Interviewer: The target is a hemerythrin-like domain-containing protein from Sulfurimonadaceae.

Target sequence: MIDFAQLPKVAYEEMNQVHAEEVELLNRLEVLLSVPAVDSDAVDAVLEEMMVHTRGHFGNEERLMREVGFPAYPMHQGEHARALNEMQFVIADWRNRLDKVALRSYFLETIPAWLHQHIATMDTMTARFICMHKGC

Starting minibinder: MRRRRMTRRDRRRYRRMHRRRRRVLRKLRKRYKNDPEFRRVINTLLRLLENSDPGDDRVNRLAAFLIFLLQYLAAQQ

The two are predicted to dock like this:
Amino acid sequence: MIDFAQLPKVAYEEMNQVHAEEVELLNRLEVLLSVPAVDSDAVDAVLEEMMVHTRGHFGNEERLMREVGFPAYPMHQGEHARALNEMQFVIADWRNRLDKVALRSYFLETIPAWLHQHIATMDTMTARFICMHKGC
Amino acid sequence: MRRRRMTRRDRRRYRRMHRRRRRVLRKLRKRYKNDPEFRRVINTLLRLLENSDPGDDRVNRLAAFLIFLLQYLAAQQ
Repeated sequence: MIDFAQLPKVAYEEMNQVHAEEVELLNRLEVLLSVPAVDSDAVDAVLEEMMVHTRGHFGNEERLMREVGFPAYPMHQGEHARALNEMQFVIADWRNRLDKVALRSYFLETIPAWLHQHIATMDTMTARFICMHKGC
Repeated sequence: MRRRRMTRRDRRRYRRMHRRRRRVLRKLRKRYKNDPEFRRVINTLLRLLENSDPGDDRVNRLAAFLIFLLQYLAAQQ
């Protein structure tokens, strides 16, 4: 299980809540992938829920960045777009090949590592800038 | 091999660029020293660099983000 308490907290609390929701979705996926005979329909449902949640989360951060005129918006938005494209590619590959080892490696190893690093760096600086302009 | 002297115009451009660079570096050092959150962000980038294969695009993208933001903040005098 991925421990939400190990993710960094940022200055803008709404972002911390959304990051916790992402961890909960990843943990649901881990449970589904922990059995020998994987229910691929249940996995697909969680993956779709995760994509909807991630698009909404990135969109909201990008809206906040535009509202406050965050100077590094293009680079932060670019990282979001790259992460979404990568996730979509991995999900499409799973649907074609049903390779649960590759899916597990990506969502339970690569994504948590990226999430920690992204929150600790880009989100930290972004949330700080948002709070300077909106008050936190 | 070409051994041409820089013109007066070239030397002025060079000096302006280095003054700007020195200002950015002073602000970076001051912020690193006095701002624990910024220090943790920089240290996170440094750890990623140490643990990454050469040419890892993640580290390069993060470095570009931080360099751009620092240059912007330095220009806000």

Designer: All structures and binding effects here are computed estimates that experiments would have to confirm.

Interviewer: Take alanine in place of the binder's Glu37, tyrosine in place of Phe65 and glutamine in place of Leu69. On the target, Glu37 touches Thr124 and pairs with Arg128, Phe65 meets Phe70, Ala72, Met75, Met122 and Met125, and Leu69 meets Met125. Does this favour binding?

Designer: It strongly disfavours predicted binding, and no reliable complex emerges. Losing a salt bridge or bringing polar groups to a greasy patch could each be responsible.

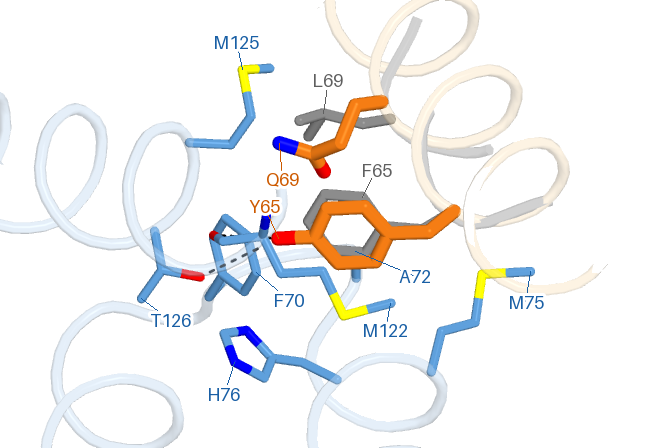
Tyrosine in place of Phe65 and glutamine in place of Leu69 near the target's Phe70, Met75 and Met125, with old side chains gray, new ones orange and target residues blue. Only one of the repeated predictions is pictured each time, with dashes for its possible hydrogen bonds; a bond that most other predictions lack is treated as absent in the text.

Interviewer: Would glycine in place of Leu48, which rests against the target's Gln117, be preferred?

Designer: No, the starting design is predicted to bind better. Glycine hardly reaches Gln117, and its flexibility may also loosen the binder's second helix.

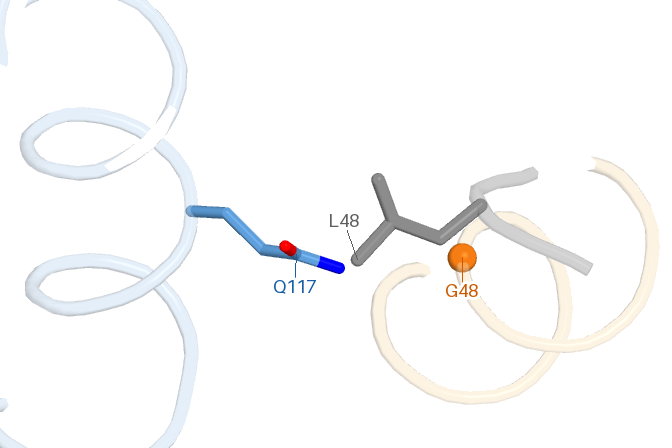
Glycine in place of Leu48, beside the target's Gln117.

Interviewer: How about leucine in place of Ala64, valine in place of Phe68 and lysine in place of Leu69? On the target, Ala64 grazes Met75, Phe68 covers Pro71, Ala72 and Met75, and Leu69 meets Met125.

Designer: Poor; modelled binding deteriorates sharply, with no trustworthy placement. A lost ring and a charge beside methionine are plausible causes, though inseparable here.

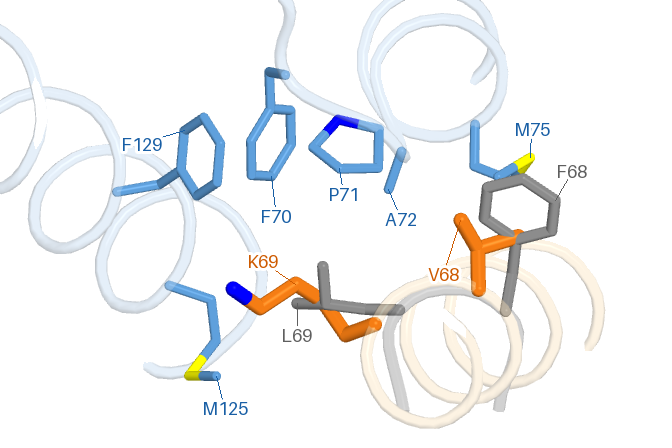
Valine in place of Phe68 and lysine in place of Leu69, near the target's Pro71, Met75 and Met125.

Interviewer: Is tyrosine in place of Leu66, which just brushes the target's Met125, better or worse?

Designer: Much worse, by prediction. Yet tyrosine lies against the target's Thr121 and Met125 and hydrogen-bonds to the Thr121 backbone. Those added contacts don't explain the loss.

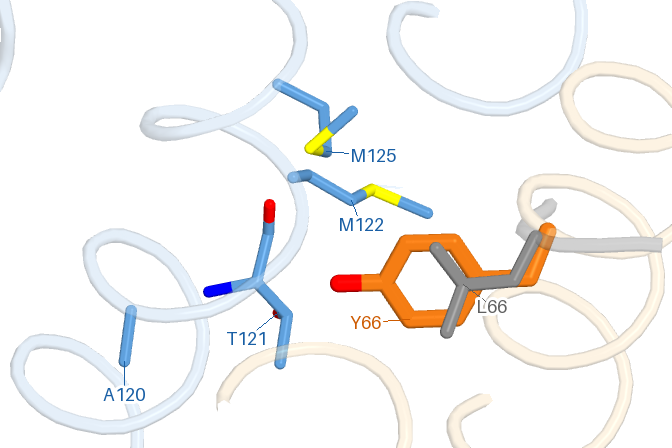
Tyrosine in place of Leu66, near the target's Thr121 and Met125.

Interviewer: What does tryptophan in place of Tyr72, which sits on the target's Pro71, do?

Designer: It greatly enhances predicted binding and gives us a new working design. Tryptophan spreads across the target's Met125, Arg128, Phe129 and Met132, and its broader ring probably covers this largely nonpolar surface better. The binder's Phe38 also gains the target's Arg128, while Phe68 loses the target's Met75.

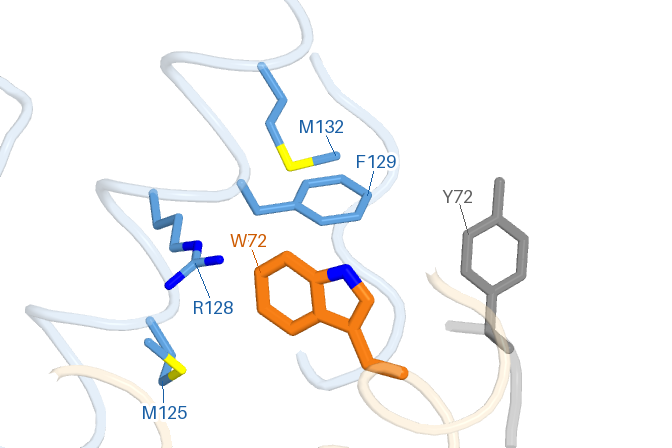
Tryptophan in place of Tyr72 by the target's Met125, Arg128, Phe129 and Met132, with the old binder laid onto the new pose.

Interviewer: Is valine in place of Leu66, now without lasting target contact, beneficial, detrimental or neutral?

Designer: Detrimental, as computed. Valine makes no lasting contact either, but the binder's Phe38, Leu45 and Arg58 lose packing while Phe68 and Leu69 gain some. With both tyrosine and valine faring worse, leucine's shape may help seat the helices.

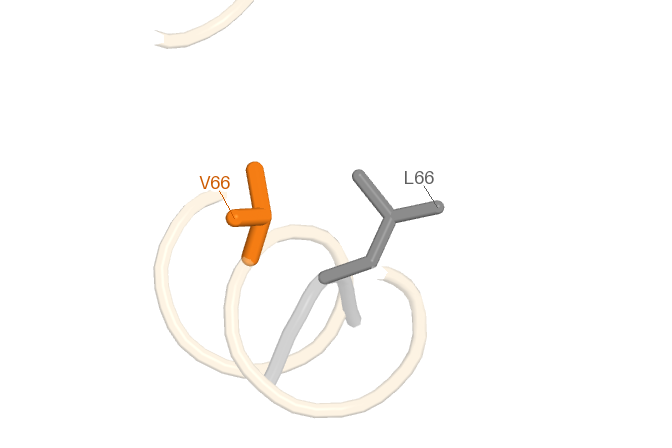
Valine in place of Leu66, with no target residue near enough to draw.

Interviewer: Consider alanine in place of Arg31, lysine in place of Glu37 and valine in place of Phe65. Arg31 has no stable partner, Glu37 meets the target's Thr124 and Arg128, and Phe65 sits among its Phe70, Ala72 and methionines. Favourable or not?

Designer: Strongly unfavourable in the prediction, with no dependable pose. Lysine could repel the target's Arg128, though the other changes may contribute.

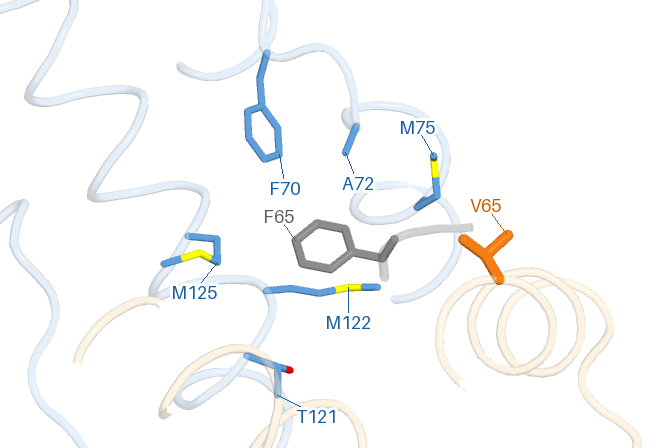
Valine in place of Phe65 near the target's Phe70, Met75 and Met122, with the mutant laid onto the earlier pose.

Interviewer: Would you prefer tryptophan in place of Glu37, glycine in place of Arg61 and methionine in place of Phe68? Glu37 pairs with the target's Arg128, Arg61 touches its Gly78 and pairs with Glu79, and Phe68 covers its Phe70, Pro71 and Ala72.

Designer: No, the working design should bind far better, by prediction. On the target, tryptophan reaches Val10, Ala11, Thr124 and Arg128, methionine meets Pro71, Ala72 and Met75, and glycine touches little. The binder's Arg40 gains hydrogen bonds, but the salt bridges from positions 37, 58 and 61 vanish, perhaps outweighing the gains.

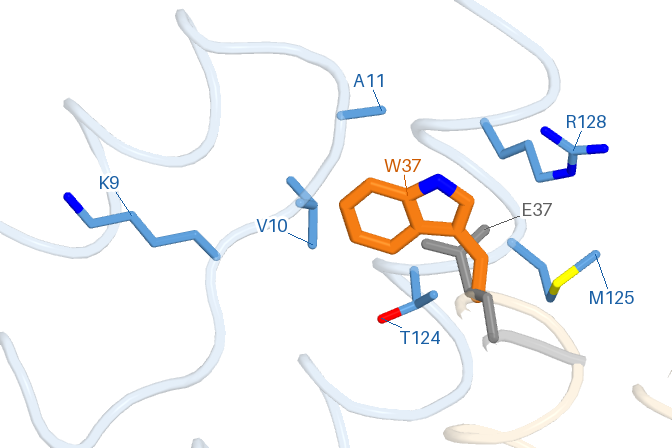
Tryptophan in place of Glu37, near the target's Val10, Ala11, Thr124 and Arg128.

Interviewer: How does aspartate in place of Glu37 look, with valine in place of Arg58 and isoleucine in place of Arg61? Glu37 pairs with the target's Arg128, and both arginines with its Glu79, near the like-charged Arg82.

Designer: Poor; computed binding falls steeply and no convincing complex forms. Aspartate keeps the charge but may lack reach, and beta-branched residues may strain the third helix.

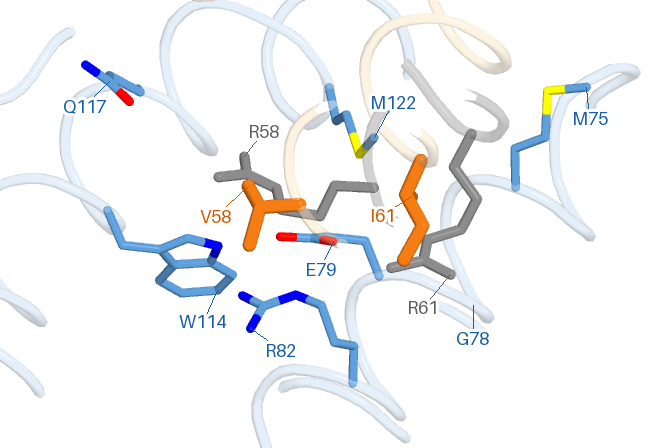
Isoleucine in place of Arg61 and valine in place of Arg58, near the target's Glu79 and Arg82.

Interviewer: Better or worse with proline in place of Glu37, leucine in place of Ala64 and tyrosine in place of Phe68? On the target, these positions meet Thr124 and Arg128, Met75, and Phe70 through Ala72, respectively.

Designer: Predicted to be far worse. Leucine keeps the target's Met75, and tyrosine trades its Phe70 for Pro74 and Met75. Proline scarcely touches the target and cannot form the salt bridge, a possible cause.

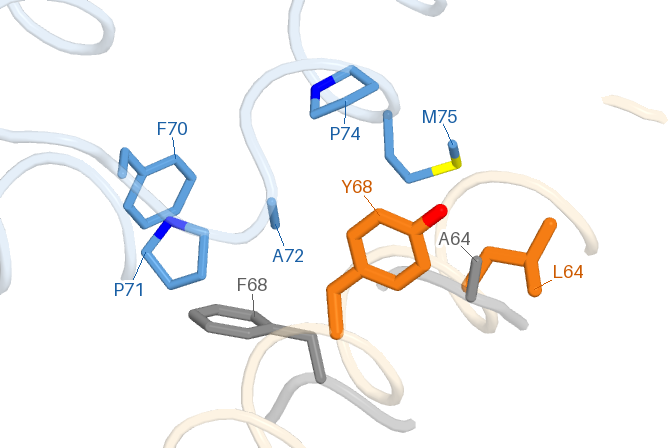
Tyrosine in place of Phe68 and leucine in place of Ala64, near the target's Pro71, Pro74 and Met75.

Interviewer: Explain the effect of tyrosine in place of Gln76, which skims the target's Arg128.

Designer: It leaves predicted binding about unchanged, so it isn't kept. Tyrosine finds no lasting partner, suggesting this position lies outside the useful interface.

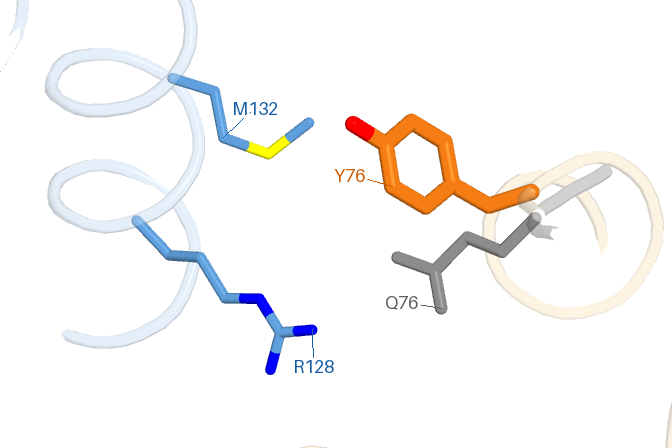
Tyrosine in place of Gln76, with the target's Arg128 and Met132.

Interviewer: Label alanine in place of Arg58, asparagine in place of Arg61 and valine in place of Leu69. The arginines pair with the target's Glu79, and Leu69 rests on its Met125.

Designer: Roughly neutral in the model, so the working design stays. Alanine touches the target's Arg82, asparagine hydrogen-bonds to its Gly78 backbone, and valine only grazes its Met125. The salt bridges seem dispensable here, perhaps because repulsion from Arg82 disappears with them.

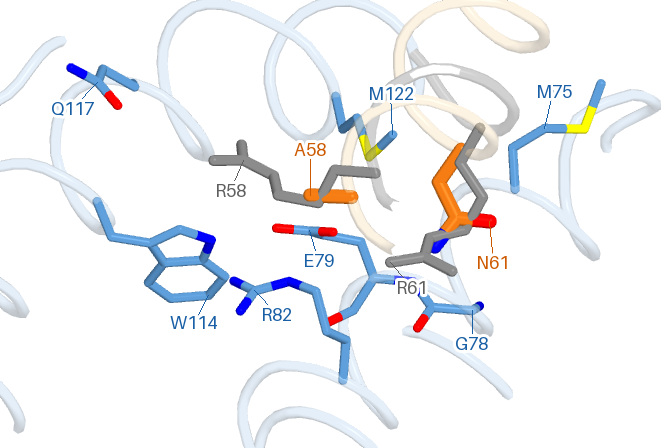
Asparagine in place of Arg61 and alanine in place of Arg58, near the target's Gly78, Glu79 and Arg82.

Interviewer: Do aspartate in place of Arg61, alanine in place of Leu69 and lysine in place of Trp72 favour binding? On the target, Arg61 pairs with Glu79, Leu69 meets Met125, and Trp72 covers the patch around Phe129.

Designer: They heavily disfavour predicted binding, leaving no credible pose. Losing the tryptophan is a likely contributor, and aspartate may repel the target's Glu79.

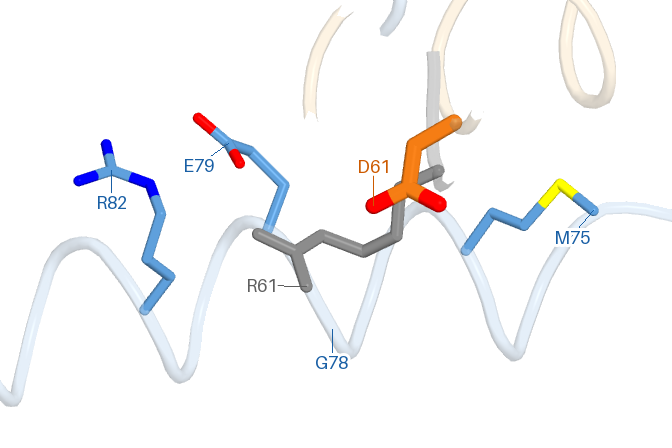
Aspartate in place of Arg61, near the target's Gly78, Glu79 and Arg82.

Interviewer: Would leucine in place of Phe38, which lies against the target's Met125 and Arg128, be preferred?

Designer: No; neither is predicted to bind better, so phenylalanine stays. Leucine retains Met125 but loses Arg128, while the binder's Arg58 gains a hydrogen bond to the target's Gln117. A nonpolar side chain may suffice here.

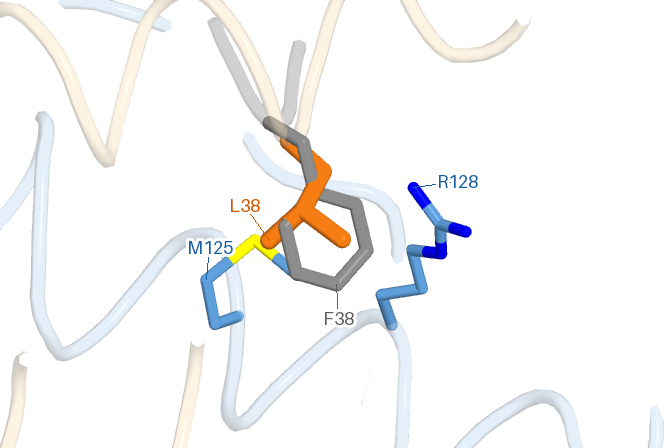
Leucine in place of Phe38, beside the target's Met125 and Arg128.

Interviewer: How do methionine in place of Leu45, phenylalanine in place of Leu48 and tyrosine in place of Phe68 look? They replace residues touching the target's Thr121, Gln117, and Phe70 through Ala72, respectively.

Designer: Poor; expected binding drops a long way. Methionine and phenylalanine keep those partners, but tyrosine holds only Ala72, and the binder's Phe38 and Val41 lose contacts. The altered side chains may together disturb the fit.

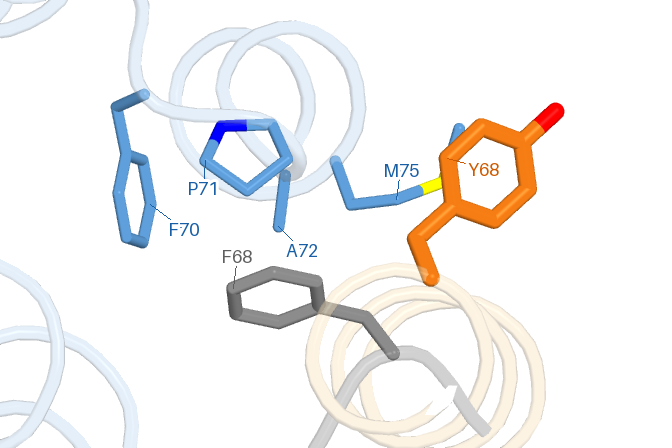
Tyrosine in place of Phe68, near the target's Phe70, Pro71 and Ala72.

Interviewer: Better or worse with valine in place of Arg39, alanine in place of Arg58 and threonine in place of Phe65? Arg39 has no steady partner. On the target, Arg58 meets Glu79 and Arg82, and Phe65 meets Phe70, Ala72, Met75, Met122 and Met125.

Designer: Better, as predicted, and this becomes the working design. Valine and alanine make no lasting contact, while threonine touches the target's Met75 and Met122. The binder shifts, bringing its Leu62 and Leu66 onto the target's Thr121 as Val41 and Leu45 leave it. Reseating or reduced charge repulsion may help, but no single change can be credited.

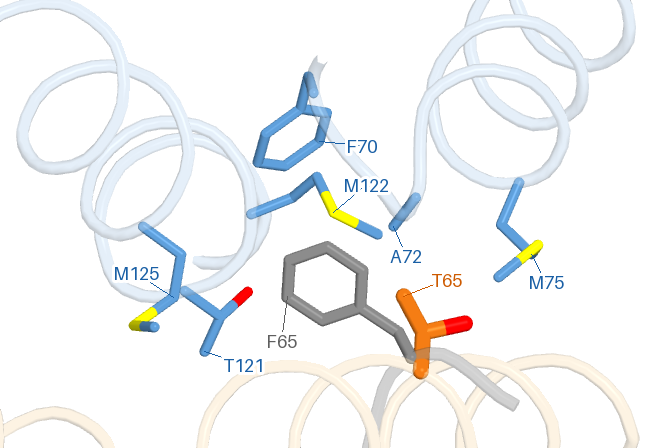
Threonine in place of Phe65, near the target's Met75 and Met122.

Interviewer: What does histidine in place of Leu70, which leans on the target's Met125, do?

Designer: It severely impairs modelled binding. Histidine makes no stable contact, and the binder moves, losing packing on the target's Arg128 and Arg61's salt bridge to the target's Glu79. The polar ring probably suits methionine less well than leucine does.

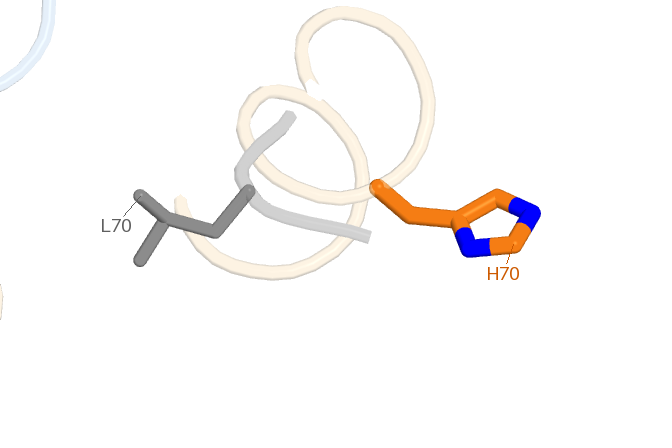
Histidine in place of Leu70, with the old binder laid onto the new pose and no target residue near enough to draw.

Interviewer: Which design is best overall?

Designer: The one carrying Val39, Ala58, Thr65 and Trp72, predicted to bind far better than the start.

Its sequence: MRRRRMTRRDRRRYRRMHRRRRRVLRKLRKRYKNDPEFVRVINTLLRLLENSDPGDDAVNRLAATLIFLLQWLAAQQ

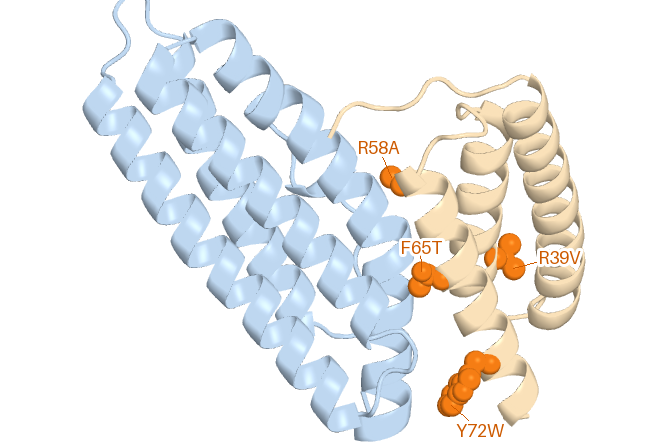
The final complex, with the target pale blue, the binder pale orange and side chains differing from the start as orange spheres.

Interviewer: What does this target want from a binder?

Designer: The predictions favour nonpolar cover around the target's Met125, supplied by the binder's Phe38, Val41, Leu66, Leu69 and Leu70. Tryptophan at binder position 72 gives the clearest gain, finally resting on the target's Pro71 and Phe129. They also favour keeping Leu48 against the target's Gln117.

The binder's Asp35 and Glu37 pair with the target's Arg128, and Phe68 covers its Pro71 and Met75. Every mutant replacing Glu37 or Phe68 fares much worse, though always alongside other changes. In the combinations tried, position 65 accepts threonine and the arginines facing the target's Glu79 are replaceable.

The predictions argue against glycine at 48, tyrosine or valine at 66 and histidine at 70, and less directly against polar residues at 69 or like charges facing each other.